Engineer: The target is the bacterial large ribosomal subunit protein uL29.

Target sequence: MDPKELRELSISELRDKHKEYKEELFNLRFQNAIGQLSNSGRIREVKKTIARILTIITEKEAGMERAEARR

Starting minibinder sequence: SKGKEKELLELLADDEFKSVKTVNPTMLKVAIPEANDDIAASKAAVKSSKGDPRLHKRAKEDLAKYQRIKQLAEELLAQ

Co-folded model of the target and the binder:
């Protein structure tokens, strides 16, 4: 998913996406372990997407604190 | 070992892998590298959240969970 699209999601939606990608990663690794994965590059793509999601969640949570502190 | 398998399945089903119902060597071999990735991410989150007590507590809880998953998977695979 495009980083710009991820930033448009709420924290709750990002946590749901995080769970979906982690499940995909587990399945991809399982398919790889039994010799049935045709696109091994997908594993790297999913890992990068997960890292990006976690970064965006941290940024949104920090932004909520700054907005709340604004007077 | 049956207690370890149940605990591992419960930890995996918590919020990630509700469809995982059995423990087998292939599943264990996959769980270890995935836990290592989650441990690394959780350690980074512990460091970056020192100034936010709620985020810091959550990050430490995540780290402990993933460390336990790895430990259980390694012990079960070594049997």
């Amino acid at each position: 998913m495009d980083p710009k699209e991820l930033r448009e999601l709420s924290i709750s939606e990002l946590r749901d996406k995080h769970k979906e990608y982690k499940e995909e990663l587990f399945n991809l690794r399982f398919q790889n372990a039994i010799g049935q994965l045709s696109n091994s590059g997908r594993i790297r793509e999913v890992k990068k997407t997960i890292a990006r999601i976690l970064t965006i969640i941290t940024e949104k949570e920090a932004g909520m604190e700054r907005a709340e502190a604004r007077r | 070992s049956k207690g370890k398998e149940k605990e591992l399945l419960e930890l995996l089903a918590d919020d990630e892998f509700k469809s995982v119902k059995t423990v087998n060597p292939t599943m264990l071999k996959v769980a270890i590298p995935e836990a290592n990735d989650d441990i690394a991410a959780s350690k980074a989150a512990v460091k970056s959240s020192k100034g936010d007590p709620r985020l810091h507590k959550r990050a430490k809880e995540d780290l402990a969970k993933y460390q336990r998953i790895k430990q259980l998977a390694e012990e079960l695979l070594a049997q």

Analyst: All structures and binding effects here are computed by a model, not measured.

Engineer: The first mutant is P33Y. The binder's Pro33, in helix 2, only grazes target Arg29. What does tyrosine do?

Analyst: It is predicted to bind worse. The model cannot place this mutant reliably, so contacts offer no explanation. The starting sequence remains the working design.

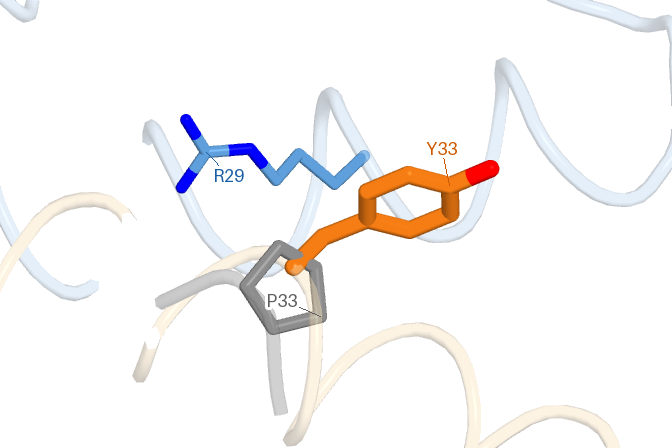
P33Y beside target Arg29, with the old side chain gray, the new one orange and target residues blue. Throughout, dashed lines are the polar contacts of just the one model drawn; the text counts only contacts that most of the models share.

Engineer: What about L55Y with R58P, in helix 3? The binder's Leu55 rests against target Glu61, and its Arg58 lies near the like charge of target Arg15.

Analyst: The pair is inferior by the score and is set aside. No dependable binding mode emerges. Proline may disrupt the helix, but the two effects cannot be separated.

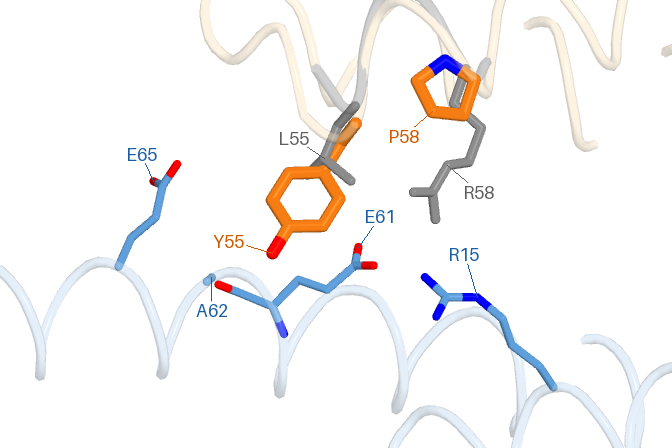
L55Y and R58P laid onto the earlier pose, with target Arg15, Glu61, Ala62 and Glu65.

Engineer: And R58T alone, removing that positive charge near target Arg15?

Analyst: It is expected to be a weaker binder, so Arg58 stays. Its placement is uncertain. Threonine suits helices poorly, which may outweigh any relief from repulsion.

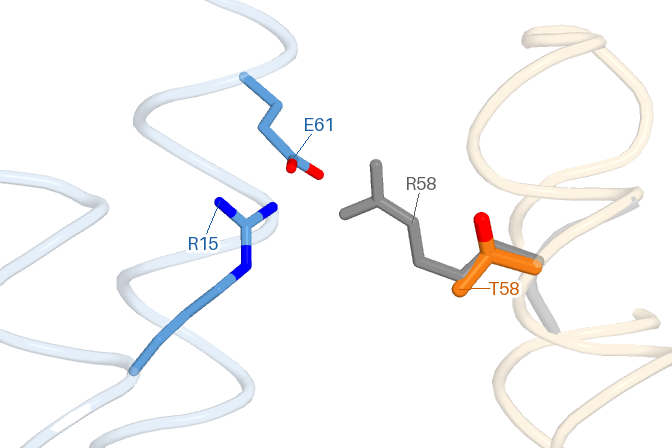
R58T laid onto the earlier pose, with target Arg15 and Glu61.

Engineer: Next is E34Q, in helix 2. The binder's Glu34 lies against target Leu25 and Phe26, hydrogen-bonds to the Phe26 backbone and forms a salt bridge with Arg29.

Analyst: This mutant is predicted to bind far better and becomes the working design. Gln34 keeps the packing and hydrogen-bonds to target Arg29 and the backbone of Lys22. Elsewhere, a close approach between the like charges of binder Asp52 and target Glu65 disappears. An amide can both donate and accept hydrogen bonds and costs less to bury than a carboxylate, which probably suits this partly nonpolar spot.

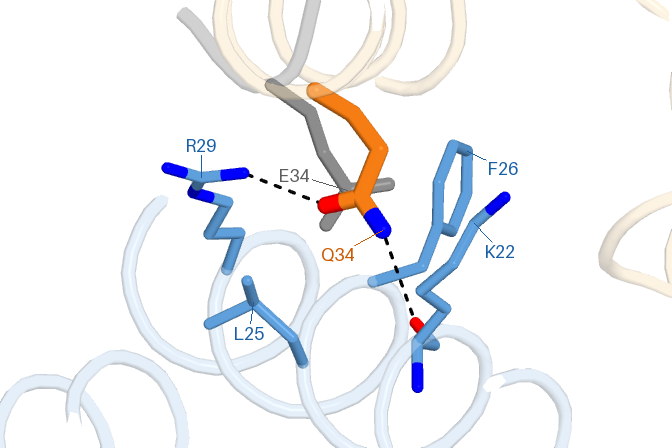
E34Q among target Lys22, Leu25, Phe26 and Arg29.

Engineer: How about N24I with P33D? The binder's loop residue Asn24 brushes target Phe30, and its Pro33 brushes target Arg29.

Analyst: Together they are computed to be strongly unfavorable, and neither is kept. The binder sits differently, with neither new residue in lasting contact with the target, so the cause is unclear.

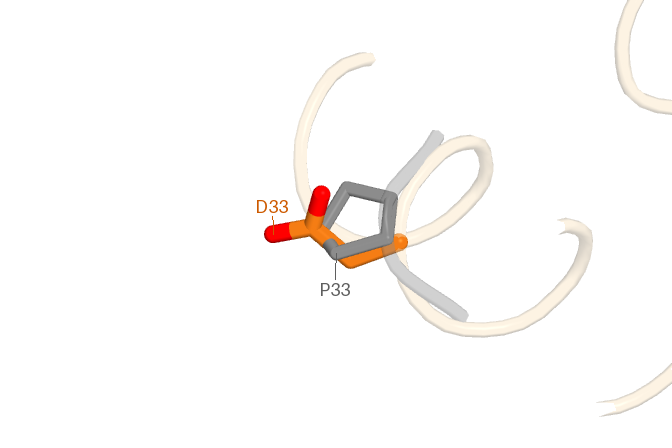
P33D, with the old binder laid onto the new pose.

Engineer: Now Q34E with R58Y. The binder's Gln34 engages target Lys22, Leu25, Phe26 and Arg29, while its Arg58 sits near target Arg15.

Analyst: That is expected to be a much weaker binder. The pose changes, with Glu34 pairing with target Arg15 and Tyr58 lying against target Phe26, Arg29 and Phe30. The loss fits the earlier preference for glutamine, though tyrosine may contribute. The working design stands.

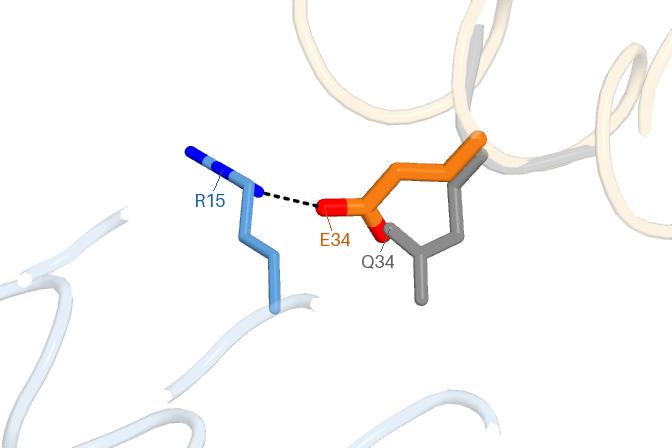
Q34E and target Arg15, with the old binder laid onto the new pose.

Engineer: What if Q34S replaces that same glutamine, alongside T26I? The binder's Thr26, in helix 2, leans on target Phe30.

Analyst: The combination is predicted to be very damaging and is dropped. Ile26 reaches target Phe30 and Ile34, but Ser34 retains only contact with target Phe26. Serine is probably too short to make glutamine's hydrogen bonds, although neither swap is tested alone.

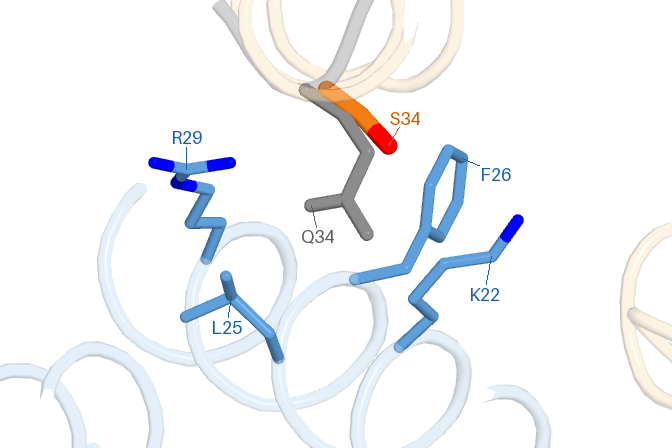
Q34S with target Lys22, Leu25, Phe26 and Arg29.

Engineer: Consider F17I, in the loop after helix 1. In the working design, Phe17 contacts target Glu23 and Phe26.

Analyst: It is superior by the score and is carried forward. Ile17 fits against target Lys22, Glu23 and Phe26. The binder's Lys18 backbone gains a hydrogen bond to target Glu23, and its Ser19 gains one to target Asn27. The smaller side chain may let the loop settle closer.

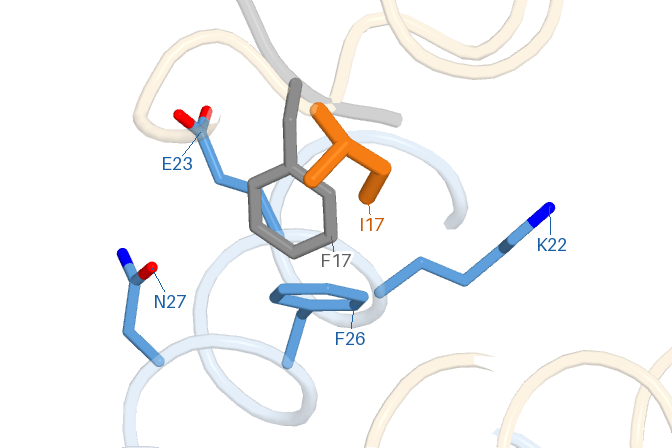
F17I with target Lys22, Glu23, Phe26 and Asn27.

Engineer: What does D52L do? The binder's Asp52, in the loop before helix 3, hardly reaches target Glu65.

Analyst: Predicted binding is about the same, so the working design is unchanged. Leu52 nestles against target Ala62, Glu65 and Arg66, and binder Arg54 gains bonds to target Glu65 and Glu68. However, binder Lys18 loses its hydrogen bond to target Glu23, so gains and losses may cancel.

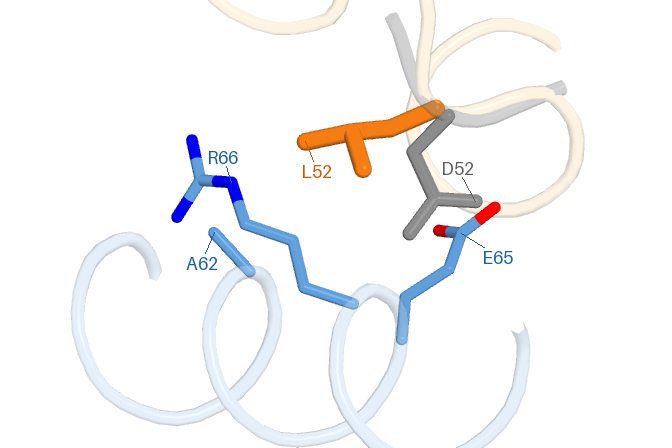
D52L near target Ala62, Glu65 and Arg66, with the old binder laid onto the new pose.

Engineer: Then I17V with N24S. The binder's Ile17 meets target Lys22, Glu23 and Phe26, and its Asn24 skims target Phe30.

Analyst: This mutant is predicted to bind worse and is not kept. Ser24 still skims Phe30, but Val17 touches only Phe26, and the bond from binder Lys18 to target Glu23 is lost. Valine may be too small to seat the loop, though serine could share the blame.

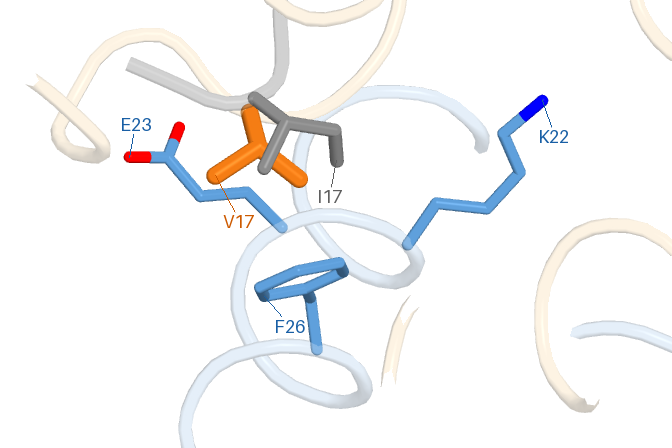
I17V with target Lys22, Glu23 and Phe26.

Engineer: And D14S? The binder's Asp14, in helix 1, has no consistent contact with the target.

Analyst: It is far inferior by the score, so Asp14 stays. The model finds no convincing placement, and contacts do not explain why. The aspartate might support the binder's own structure or its charge balance.

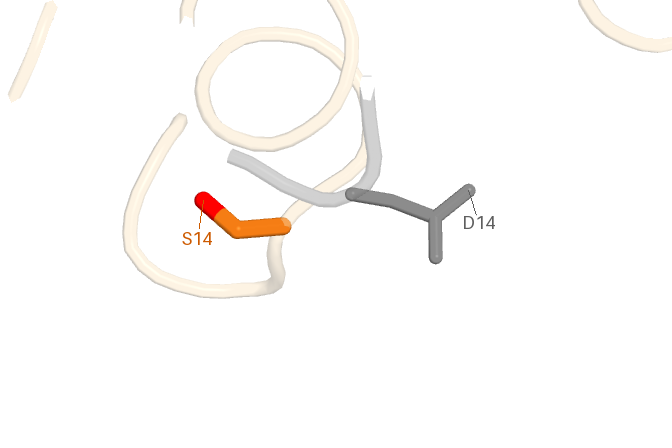
D14S laid onto the earlier pose.

Engineer: What about E16G together with D52L? The binder's loop residue Glu16 lies against target Lys19 and forms a salt bridge with it, while its Asp52 grazes target Glu65.

Analyst: The pair is computed to be favorable, and both swaps enter the working design. Gly16 only brushes target Lys19 and Glu23, while Leu52 again meets target Ala62, Glu65 and Arg66. New hydrogen bonds join binder Ser19 to target Glu23, binder Gln34 to the target Phe26 backbone, and the binder Arg54 backbone to target Glu65, though binder Ile17 leaves Glu23. Since D52L alone is neutral, glycine seems to matter, by itself or with leucine, perhaps by freeing the loop to adjust.

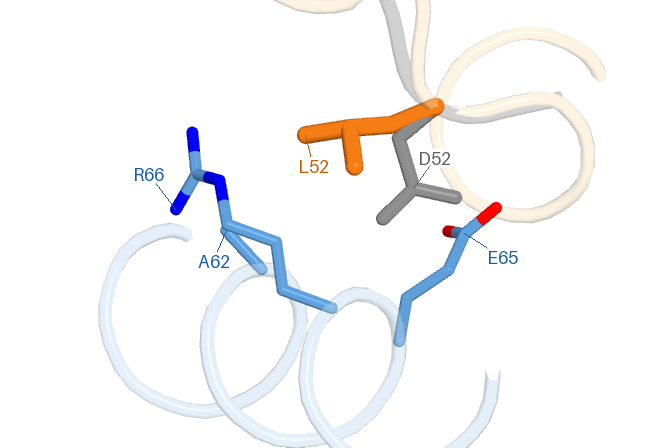
D52L beside target Ala62, Glu65 and Arg66, with the old binder laid onto the new pose.

Engineer: Next is D38Y, in helix 2. The binder's Asp38 forms a salt bridge with target Lys22.

Analyst: It is predicted to be tolerated, without gain, so Asp38 remains. Tyr38 lies against target His18 and Lys22 and hydrogen-bonds to His18, while binder Asp15 and Ile17 gain contacts with Lys22. These plausibly compensate for the lost salt bridge.

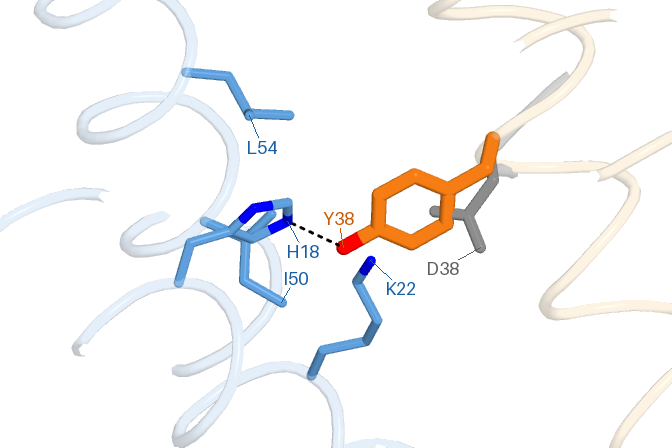
D38Y with target His18, Lys22, Ile50 and Leu54.

Engineer: How do G16R and A31F fare together? The binder's Gly16 lightly touches target Lys19 and Glu23, and its Ala31, in helix 2, sits against target Phe26.

Analyst: This mutant is predicted to bind much worse and is discarded. Arg16 forms a salt bridge with target Asp16 and contacts Lys19, and Phe31 still meets Phe26. But binder Lys18 and Ser19 lose their hydrogen bonds to target Glu23. Either a stiffer loop or added bulk at position 31 could be responsible.

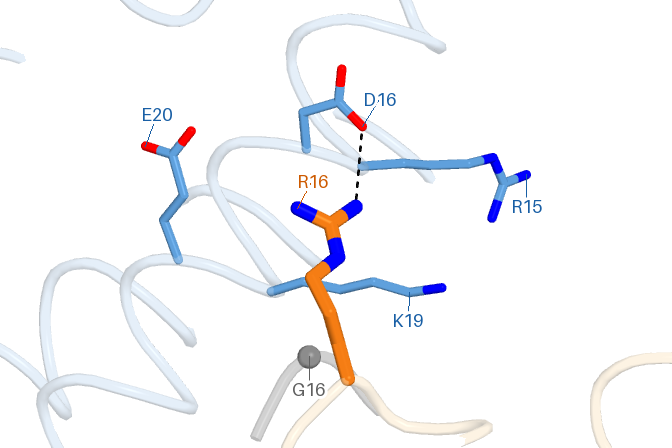
G16R with target Arg15, Asp16, Lys19 and Glu20.

Engineer: What about R58M? The binder's Arg58 now rests against target Arg15, despite their like charges, and forms a salt bridge with target Glu61.

Analyst: The swap is computed to be neutral and is not adopted. Met58 has only faint contact with either residue, and the binder's Asp14 backbone gains a hydrogen bond to target Lys19. Losing both repulsion and attraction may balance out, and methionine suits a helix better than threonine does.

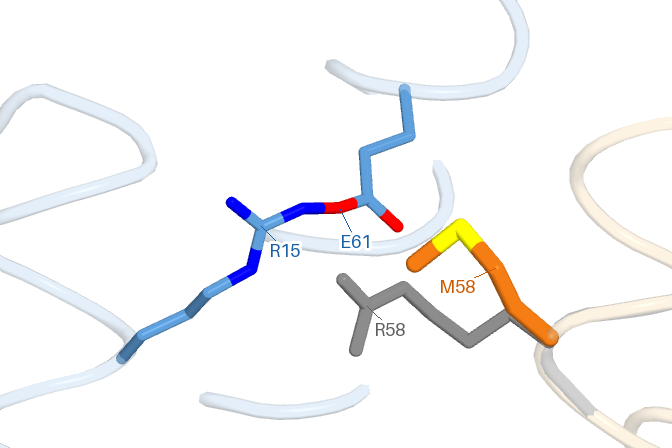
R58M with target Arg15 and Glu61.

Engineer: And L52Y, where the binder's Leu52 lies along target Ala62, Glu65 and Arg66?

Analyst: The two are about level by the score, so leucine stays. Tyr52 keeps those contacts and hydrogen-bonds to Arg66. Binder Leu55 reaches target Thr58, but binder Arg58 loses its salt bridge to target Glu61, which may offset the additions.

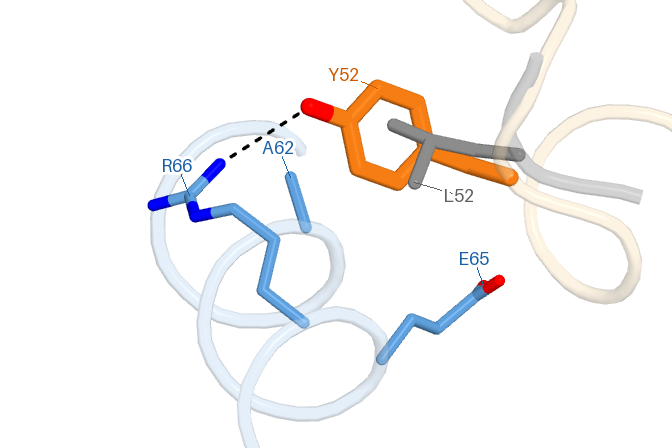
L52Y with target Ala62, Glu65 and Arg66.

Engineer: Now Q34F. The binder's Gln34 hydrogen-bonds to target Arg29 and the backbones of Lys22 and Phe26, while pressing against Leu25 and Phe26.

Analyst: A weaker binder is expected, so glutamine is retained. Phe34 contacts target Lys22, Leu25 and Phe26 but makes none of those hydrogen bonds. Nonpolar contact alone apparently cannot replace them.

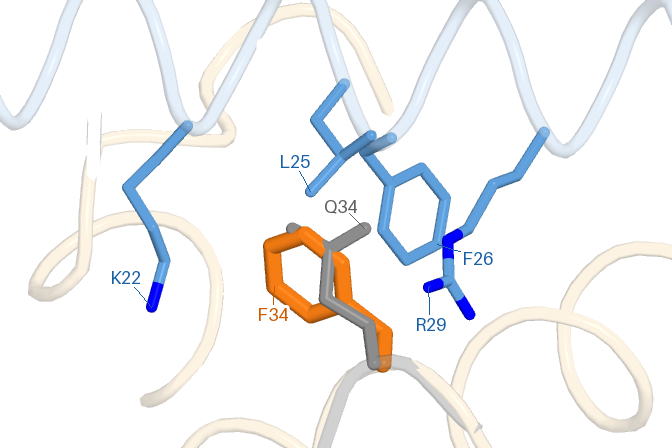
Q34F with target Lys22, Leu25, Phe26 and Arg29.

Engineer: What does V20W do? The binder's loop residue Val20 rests on target Phe26.

Analyst: It is predicted to bind about equally well and is not carried forward. Trp20 spans target Phe26 and Phe30 and hydrogen-bonds to Asn27, and binder Ile17 regains target Glu23. Binder Ser19 loses its own bond to Asn27, so this may be largely an exchange.

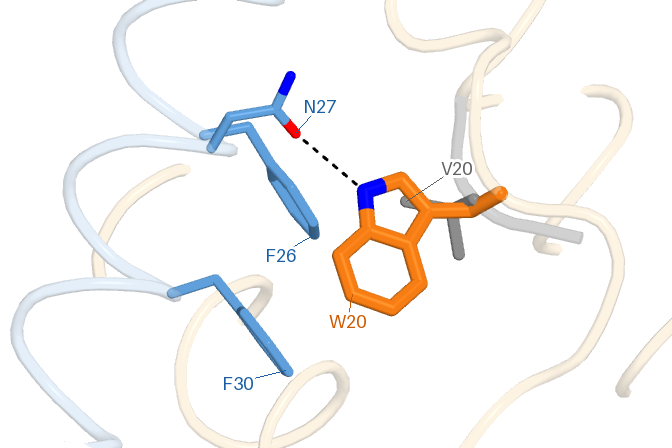
V20W with target Phe26, Asn27 and Phe30.

Engineer: Which design comes out best overall?

Analyst: The one carrying E16G, F17I, E34Q and D52L, which is predicted to bind far better than the start, with a confidently modelled interface.

Its sequence: SKGKEKELLELLADDGIKSVKTVNPTMLKVAIPQANDDIAASKAAVKSSKGLPRLHKRAKEDLAKYQRIKQLAEELLAQ

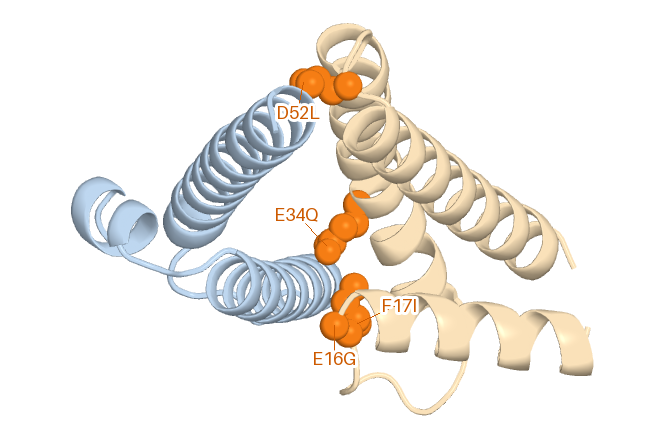
The whole final complex, with the target pale blue, the binder pale orange and side chains that differ from the start as orange spheres.

Engineer: So what does this target want from a binder?

Analyst: The predictions favor a mostly nonpolar cover over target Phe26 and Phe30, supplied by binder Ile17, Val20, Thr26, Met27, Val30 and Ala31. The clearest preference is glutamine at binder position 34, where a neutral amide bonds to the target's backbone and Arg29. In the binder's loop, they favor isoleucine at 17 and, alongside Leu52, glycine at 16, with Lys18 and Ser19 bonding to target Glu23 and Ser19 also to Asn27.

Around that center, binder Asp15 and Asp38 pair with target Lys22, and binder Asp37 with target Arg29 and Lys47. Binder Leu52, Arg54 and Leu55 form a second patch along target Glu61 to Glu68. Larger aromatics at binder positions 20, 38 and 52 are tolerated but bring no predicted gain.

The predictions argue against glutamate or phenylalanine at 34, tyrosine at 33, threonine at 58 and serine at 14. Binder Pro33 and Asp14 show that a residue with little target contact is not necessarily free to change.